# Fitting a nanobody to a regulator of competence genes

The target, the regulator protein of competence-specific genes, poses a problem of mixed chemistry. Its site presents aromatic and methionine side chains on loops, alongside lysines and exposed backbone. A binder must cover the greasy surfaces while leaving the polar groups with partners or access to water.

Target sequence: MDNAAIEEMFETLGPITIRRMFGGKGIYCDGVILAVEVNGEILLKGDAETAPALEEAGARQWAYDGKGKPVKMPYWSIPDSAYDDPDEMARWVKLAYTAALRAKK

Starting nanobody: QVQLVESGGGMVQPGGSLRLSCAASGFTFDDYYESWVRRAPGKGPEWVSTIFELLGFTSYAESVEGRFTISRDNAKNTLYLQMNSLKPEDTALYYCAKYVIKDWKISEEYWGQGTQVTVSS

Co-folded model of the target and the binder:
């Protein structure tokens, strides 16, 4: 996903920073990482507070295939419905930002 | 040449604390994550903790959660494991590992030689 599309997806948060990492991208707002781009897919930061809603909506938690044991990453896929609903996308993006702020502290 | 050197092991009584260090030299990669792994006598390797600093998270094996804390000092290129409330079952050789990632796959891995932790009365 190109940077302009990412900026549009996250525009309700205000300015974001996109940094290359791991062969993909990290997405930051106010100096905290809230999303990653992995193989063209955007994954949103989540935690125990936001994960139930994400999973109820069909999101999957990223299980990274680390050395010999999968590592459950604090990132979830975006529910498919959000891609056709800008208001829903904005709500998921805001929840990802609140989870990112909680993880910072 | 990449070298990882663990230190801070030793003998301690149950309930005691130790802080392990893993100093890296020649390691110049930007995209990686780090783990502590331990091997108890007669047992295979057991994952202890992971720090994935660029992604902003840490994780712990259930057996150590609440007692151990993984951290790093980026200026010193050093990884730490603070071990509190130590138990005899924590007795093991503790290794640090660094996993270099390219295109979300592990492309290289580096290990230290290990530092012995012995928890005994």
């Amino acid at each position: 996903m190109d940077n302009a599309a990412i900026e549009e997806m996250f525009e309700t948060l205000g300015p974001i920073t996109i940094r290359r990492m791991f062969g993909g991208k990290g997405i930051y707002c106010d100096g905290v990482i809230l999303a990653v781009e992995v193989n063209g897919e955007i994954l949103l930061k989540g935690d125990a507070e936001t994960a139930p809603a994400l999973e109820e909506a069909g999101a999957r938690q990223w299980a990274y295939d680390g050395k010999g044991k999968p590592v459950k990453m604090p990132y979830w896929s975006i529910p498919d419905s959000a891609y056709d609903d800008p208001d829903e996308m904005a709500r998921w993006v805001k929840l990802a930002y609140t989870a990112a702020l909680r993880a910072k502290k | 040449q990449v070298q990882l050197v663990e230190s801070g092991g030793g003998m301690v009584q149950p309930g005691g604390s130790l802080r392990l260090s893993c100093a890296a030299s020649g390691f110049t990669f930007d995209d990686y994550y780090e783990s502590w792994v331990r091997r108890a006598p007669g047992k295979g390797p057991e994952w202890v903790s992971t720090i994935f600093e660029l992604l902003g998270f840490t994780s712990y094996a259930e057996s150590v959660e609440g007692r151990f804390t993984i951290s790093r000092d980026n200026a010193k290129n050093t990884l730490y494991l603070q071990m509190n409330s130590l138990k005899p079952e924590d007795t093991a050789l503790y290794y640090c590992a660094k996993y270099v990632i390219k295109d979300w796959k592990i492309s290289e891995e580096y290990w230290g030689q290990g530092t012995q932790v012995t928890v005994s009365s």

All structures and binding outcomes here are computed predictions, with nothing measured at the bench. Numbering is sequential along each chain and follows no antibody scheme. Each trial mutates the parent, meaning the best design so far, and only a predicted gain is carried forward.

## CDR3 and CDR2 against the target's loops

The first trial changes W to L at position 104, in CDR3. The tryptophan lies against target F22, V38, W62 and Y64, and its backbone hydrogen-bonds to Y64 and the backbone of F22. The result is a predicted loss. Leucine still reaches F22 and V38 but no longer packs against W62 or Y64. The backbone bonds from binder positions 103 and 104 to F22 disappear, as does binder F52's contact with Y64. The broad indole probably both fills this space and positions the loop.

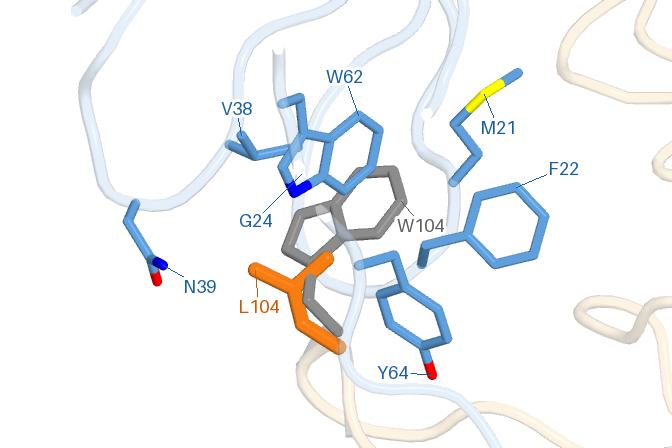
W to L at position 104, with the old side chain gray, the new one orange, and target residues including F22, V38, W62 and Y64 blue. In every panel, a dashed line is a polar contact in that particular model; a bond that most other predictions lack is treated as absent in the text.

Next comes Y to E at position 99, where the CDR3 tyrosine rests against target K67. This brings a predicted loss. Glutamate keeps the contact and adds a salt bridge, but the ion pair may not repay the cost of removing water from its charges.

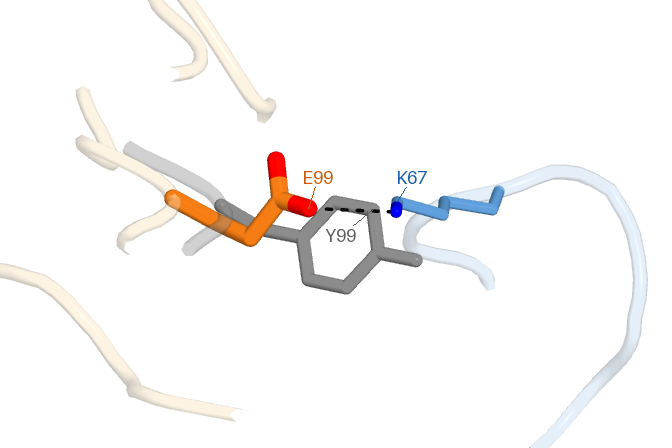
Y to E at position 99, beside target K67.

One trial combines F to E at position 52, L to Y at position 54 and Y to R at position 99. In CDR2, F52 touches target F22, Y64 and M73, and L54 touches target M21 and F22; binder Y99 meets target K67. The predicted loss is large, and the nanobody cannot be placed reliably. A charge in the hydrophobic cluster is a plausible cause, though no mutation can be singled out.

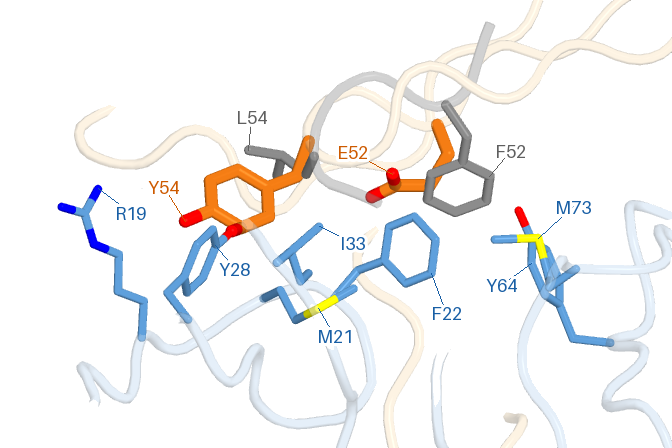
L to Y at position 54 and F to E at position 52, near target M21, F22, Y64 and M73.

## Backbone contacts and their surroundings

The mutation G to D at position 56 replaces a CDR2 glycine whose backbone hydrogen-bonds to target K45. It yields a predicted gain, and D56 joins the parent. Aspartate preserves that bond, touches target I33 and forms a salt bridge with target K104. The benefit likely comes from adding contacts without giving up an existing side chain.

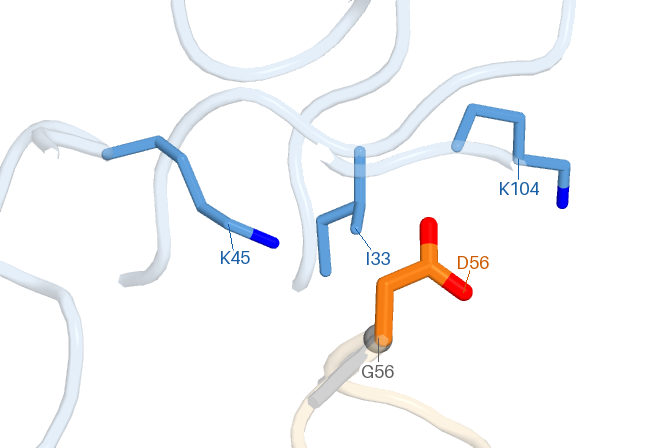
G to D at position 56, with target I33, K45 and K104.

In CDR3, D to N at position 103 alters a residue that pairs backbone to backbone with target F22. Predicted binding is essentially unchanged, so D103 stays. The hydrogen bond persists, suggesting that the side chain's charge matters little here.

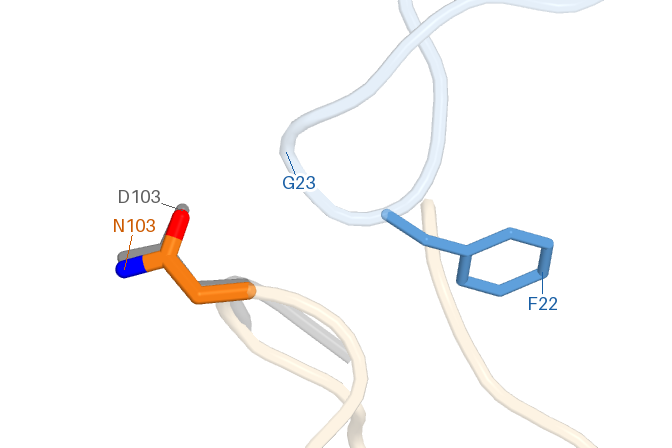
D to N at position 103, with target F22 and G23.

In CDR1, the trial is D to F at position 31. The aspartate contacts target M21 and F22 and hydrogen-bonds to the F22 backbone. A large predicted loss follows, with no dependable model of the complex. A phenyl ring cannot supply that hydrogen bond, and it may also be too bulky.

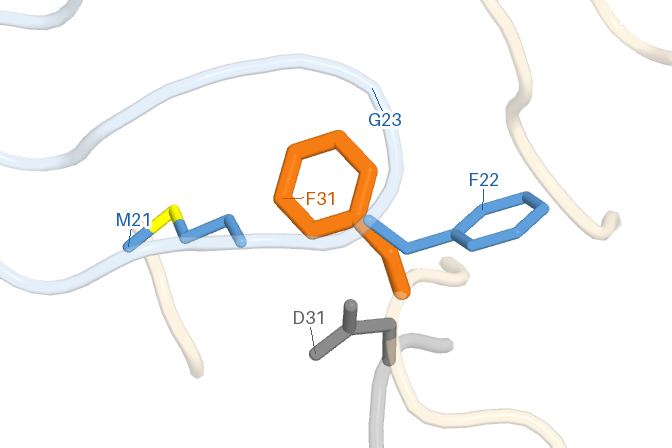
D to F at position 31, with target M21, F22 and G23.

## The side chains surrounding target F22

Another trial joins F to I at position 52, W to M at position 104 and I to Q at position 106. Both binder aromatics contact target F22 and Y64, among others, while binder I106 lies on target G66 and K67. Together the mutations cause a large predicted loss, and the binding geometry becomes uncertain. Removing both rings may dismantle the hydrophobic core, but the individual effects cannot be separated.

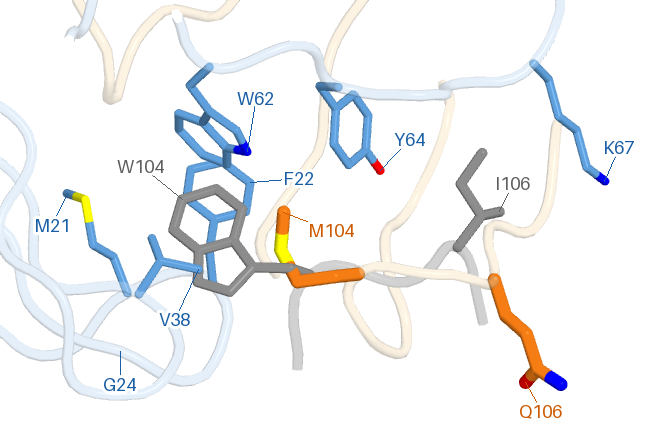
W to M at position 104 and I to Q at position 106, near target F22, V38, W62, Y64 and K67.

Now consider L to Q at position 54, I to V at position 101 and I to P at position 106. Binder L54 and I101 touch target F22, and binder I106 touches target G66 and K67. The prediction holds level, and the parent is retained. All the replacements keep those partners, while binder W104 trades packing against target Y64 for contact with target V36 and a hydrogen bond to the target's E37 backbone. These changes may roughly cancel.

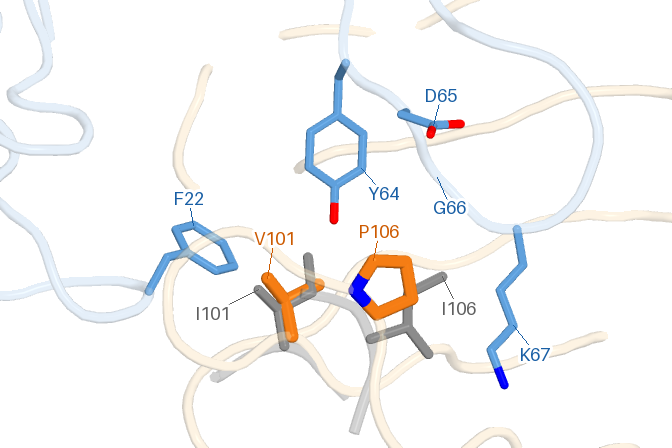
I to P at position 106 and I to V at position 101, near target F22, Y64, G66 and K67.

With D to R at position 31, the residue replaced is again the aspartate that meets target M21 and F22 and bonds to the latter's backbone. The outcome is a large predicted loss. Arginine still touches both but bonds to the backbone of target R20 instead; binder Y33 and L55 also gain contacts with target Y64 and W62, respectively. Taken with the phenylalanine result, this suggests that the short aspartate's bond to F22 is hard to replace.

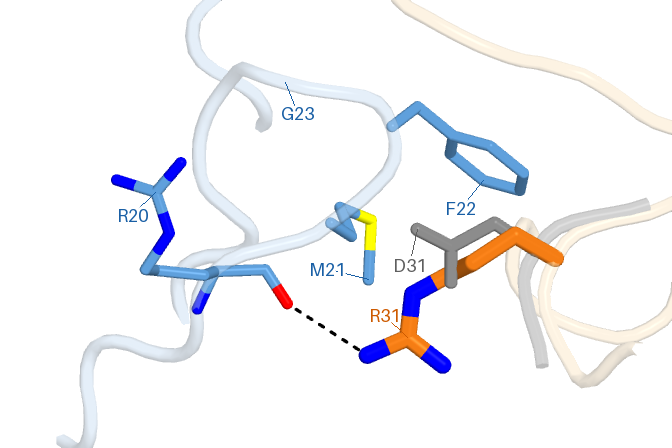
D to R at position 31, with target R20, M21, F22 and G23.

Changing F to Y at position 52 adds a hydroxyl to the ring that sits among target F22, Y64 and M73. This produces a large predicted loss and leaves no trustworthy bound arrangement. The hydroxyl may clash, or become buried without a partner.

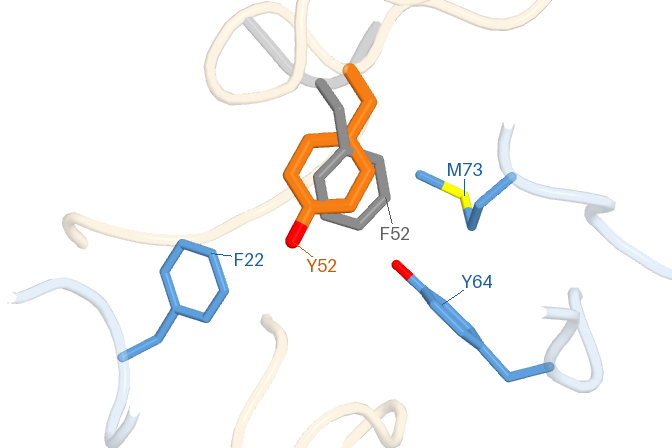
F to Y at position 52, with target F22, Y64 and M73.

A trial within CDR3 combines I to V at position 101, D to N at position 103 and I to P at position 106. The old residues respectively touch target F22, bond to its backbone, and cover target G66 and K67. Neither gain nor loss is predicted, and the parent stands. The F22 contacts survive, proline touches only G66, and binder W104 shifts its packing from target Y64 to V36. The loop seems to accommodate this combination.

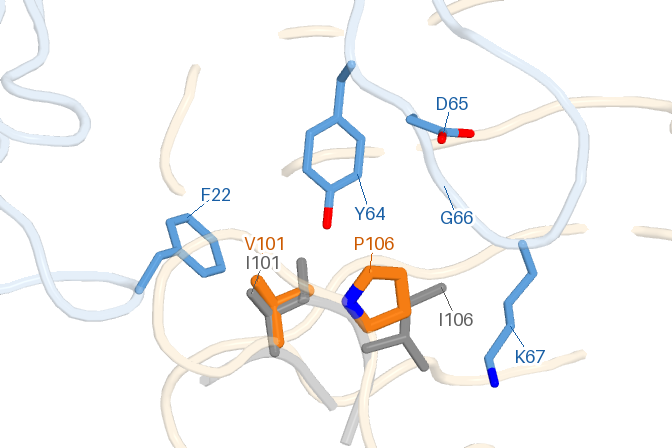
I to P at position 106 and I to V at position 101, shown with target F22, Y64, G66 and K67.

## CDR2 and the target's aromatic patch

The mutation L to F at position 55 replaces a leucine that touches target F22 and uses its backbone to hydrogen-bond with target K45 and Y75. A predicted loss results. The ring spreads across target M21, F22, V36, W62, M73 and Y75, but the bond to Y75 goes, as does binder D56's bond to K45. The extra bulk probably pushes the CDR2 backbone away from its polar partners.

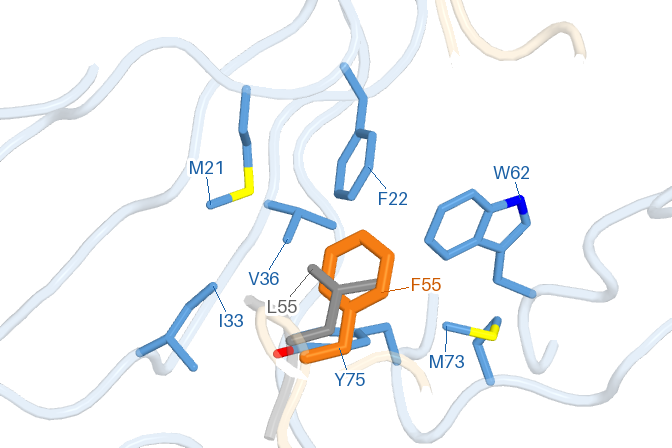
L to F at position 55, among target M21, F22, V36, W62, M73 and Y75.

Next, F to W at position 52 changes the ring contacting target F22, Y64 and M73. Here there is a predicted gain, and W52 enters the parent. Tryptophan has the same partners, although binder W104 stops packing against Y64. The indole may cover this patch more fully while avoiding tyrosine's projecting hydroxyl.

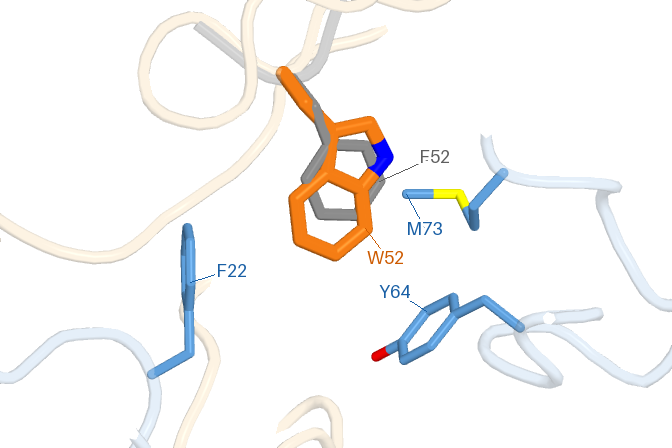
F to W at position 52, with target F22, Y64 and M73.

The following trial makes L to K at position 54, I to V at position 101 and I to P at position 106. Binder L54 and I101 lie against target F22, and binder I106 against target G66 and K67. The set gives a predicted gain, and all three mutations are carried forward. Those contacts persist, valine also reaches target Y64, and binder W104 loses its backbone bond to Y64. The contacts do not clearly explain the gain. V101 and P106 appear earlier in neutral combinations, which points toward the lysine, but the parent now carries W52, so the credit remains uncertain.

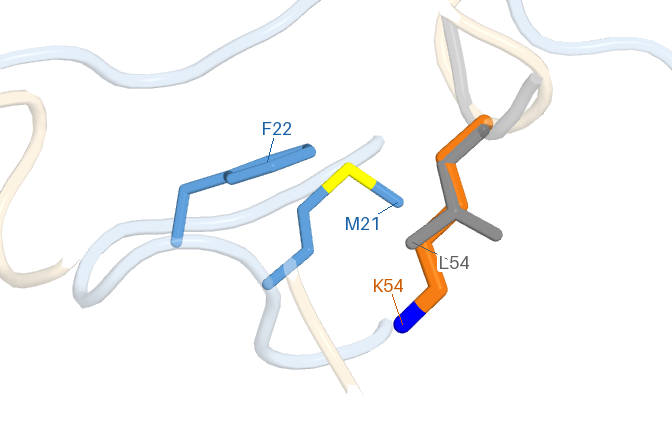
L to K at position 54, with target M21 and F22.

## CDR3 beside target F22

The mutation K to M at position 102 affects a residue that only grazes target F22. There is no appreciable predicted change, and K102 remains. Methionine makes equally marginal contact, which probably explains the indifference.

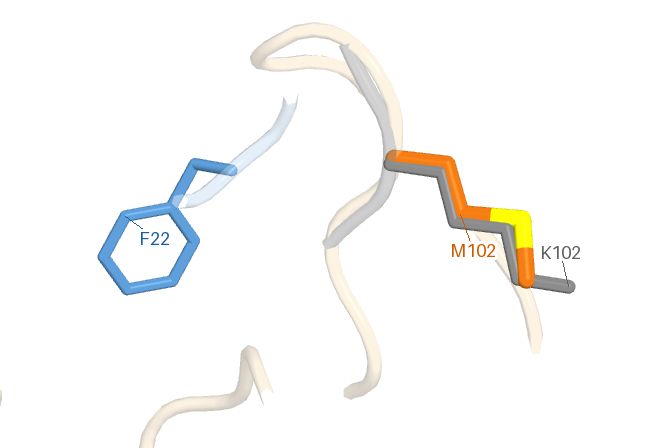
K to M at position 102, beside target F22.

Its neighbor undergoes V to M at position 101, where valine contacts target F22 and Y64. The model predicts a large loss. Methionine keeps both partners, while binder P106 loses touch with target G66. That small difference hardly accounts for the size of the effect, though a long, flexible side chain may brace the loop less well than branched valine or isoleucine.

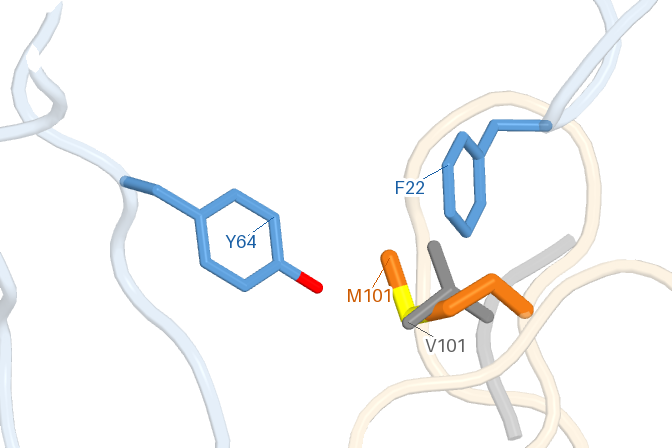
V to M at position 101, with target F22 and Y64.

## The whole interface

The best design carries W52, K54, D56, V101 and P106, and shows a large predicted gain over the start.

Its sequence: QVQLVESGGGMVQPGGSLRLSCAASGFTFDDYYESWVRRAPGKGPEWVSTIWEKLDFTSYAESVEGRFTISRDNAKNTLYLQMNSLKPEDTALYYCAKYVVKDWKPSEEYWGQGTQVTVSS

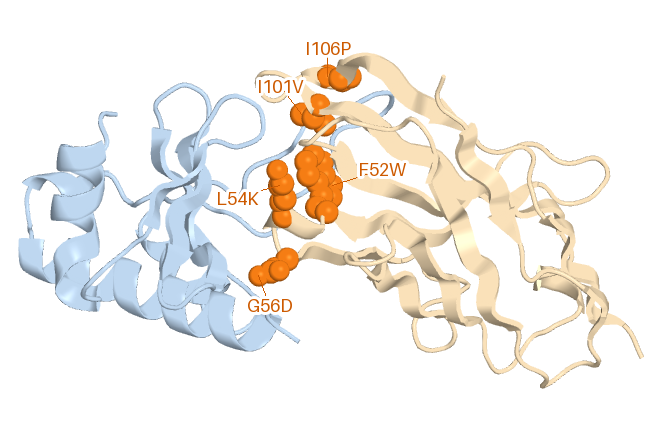
The final complex, with the target pale blue, the binder pale orange, and side chains that differ from the start as orange spheres.

The predictions favor a binder that surrounds target F22 with large rings and compact aliphatic groups: tryptophan at positions 52 and 104, leucine at 55, and a branched residue such as valine at 101. They also favor satisfying the F22 backbone, through aspartate at binder position 31 and the main chain at 103 and 104.

Around this core, the models prefer aspartate at binder position 56. It retains its contact with target I33 and its backbone bond to target K45, although the salt bridge to target K104 is absent from the final model. Binder P106, S107 and E109 hold target K67 by packing, a backbone hydrogen bond and a salt bridge, respectively. Binder positions 54, 102, 103 and 106 appear to allow some variety.

The predictions argue against bulky replacements at 31, tyrosine at 52, phenylalanine at 55, glutamate at 99, methionine at 101 and a smaller side chain at 104. At this site, extra contact is not expected to help when it costs the hydrogen bonds that seat CDR1 and CDR2.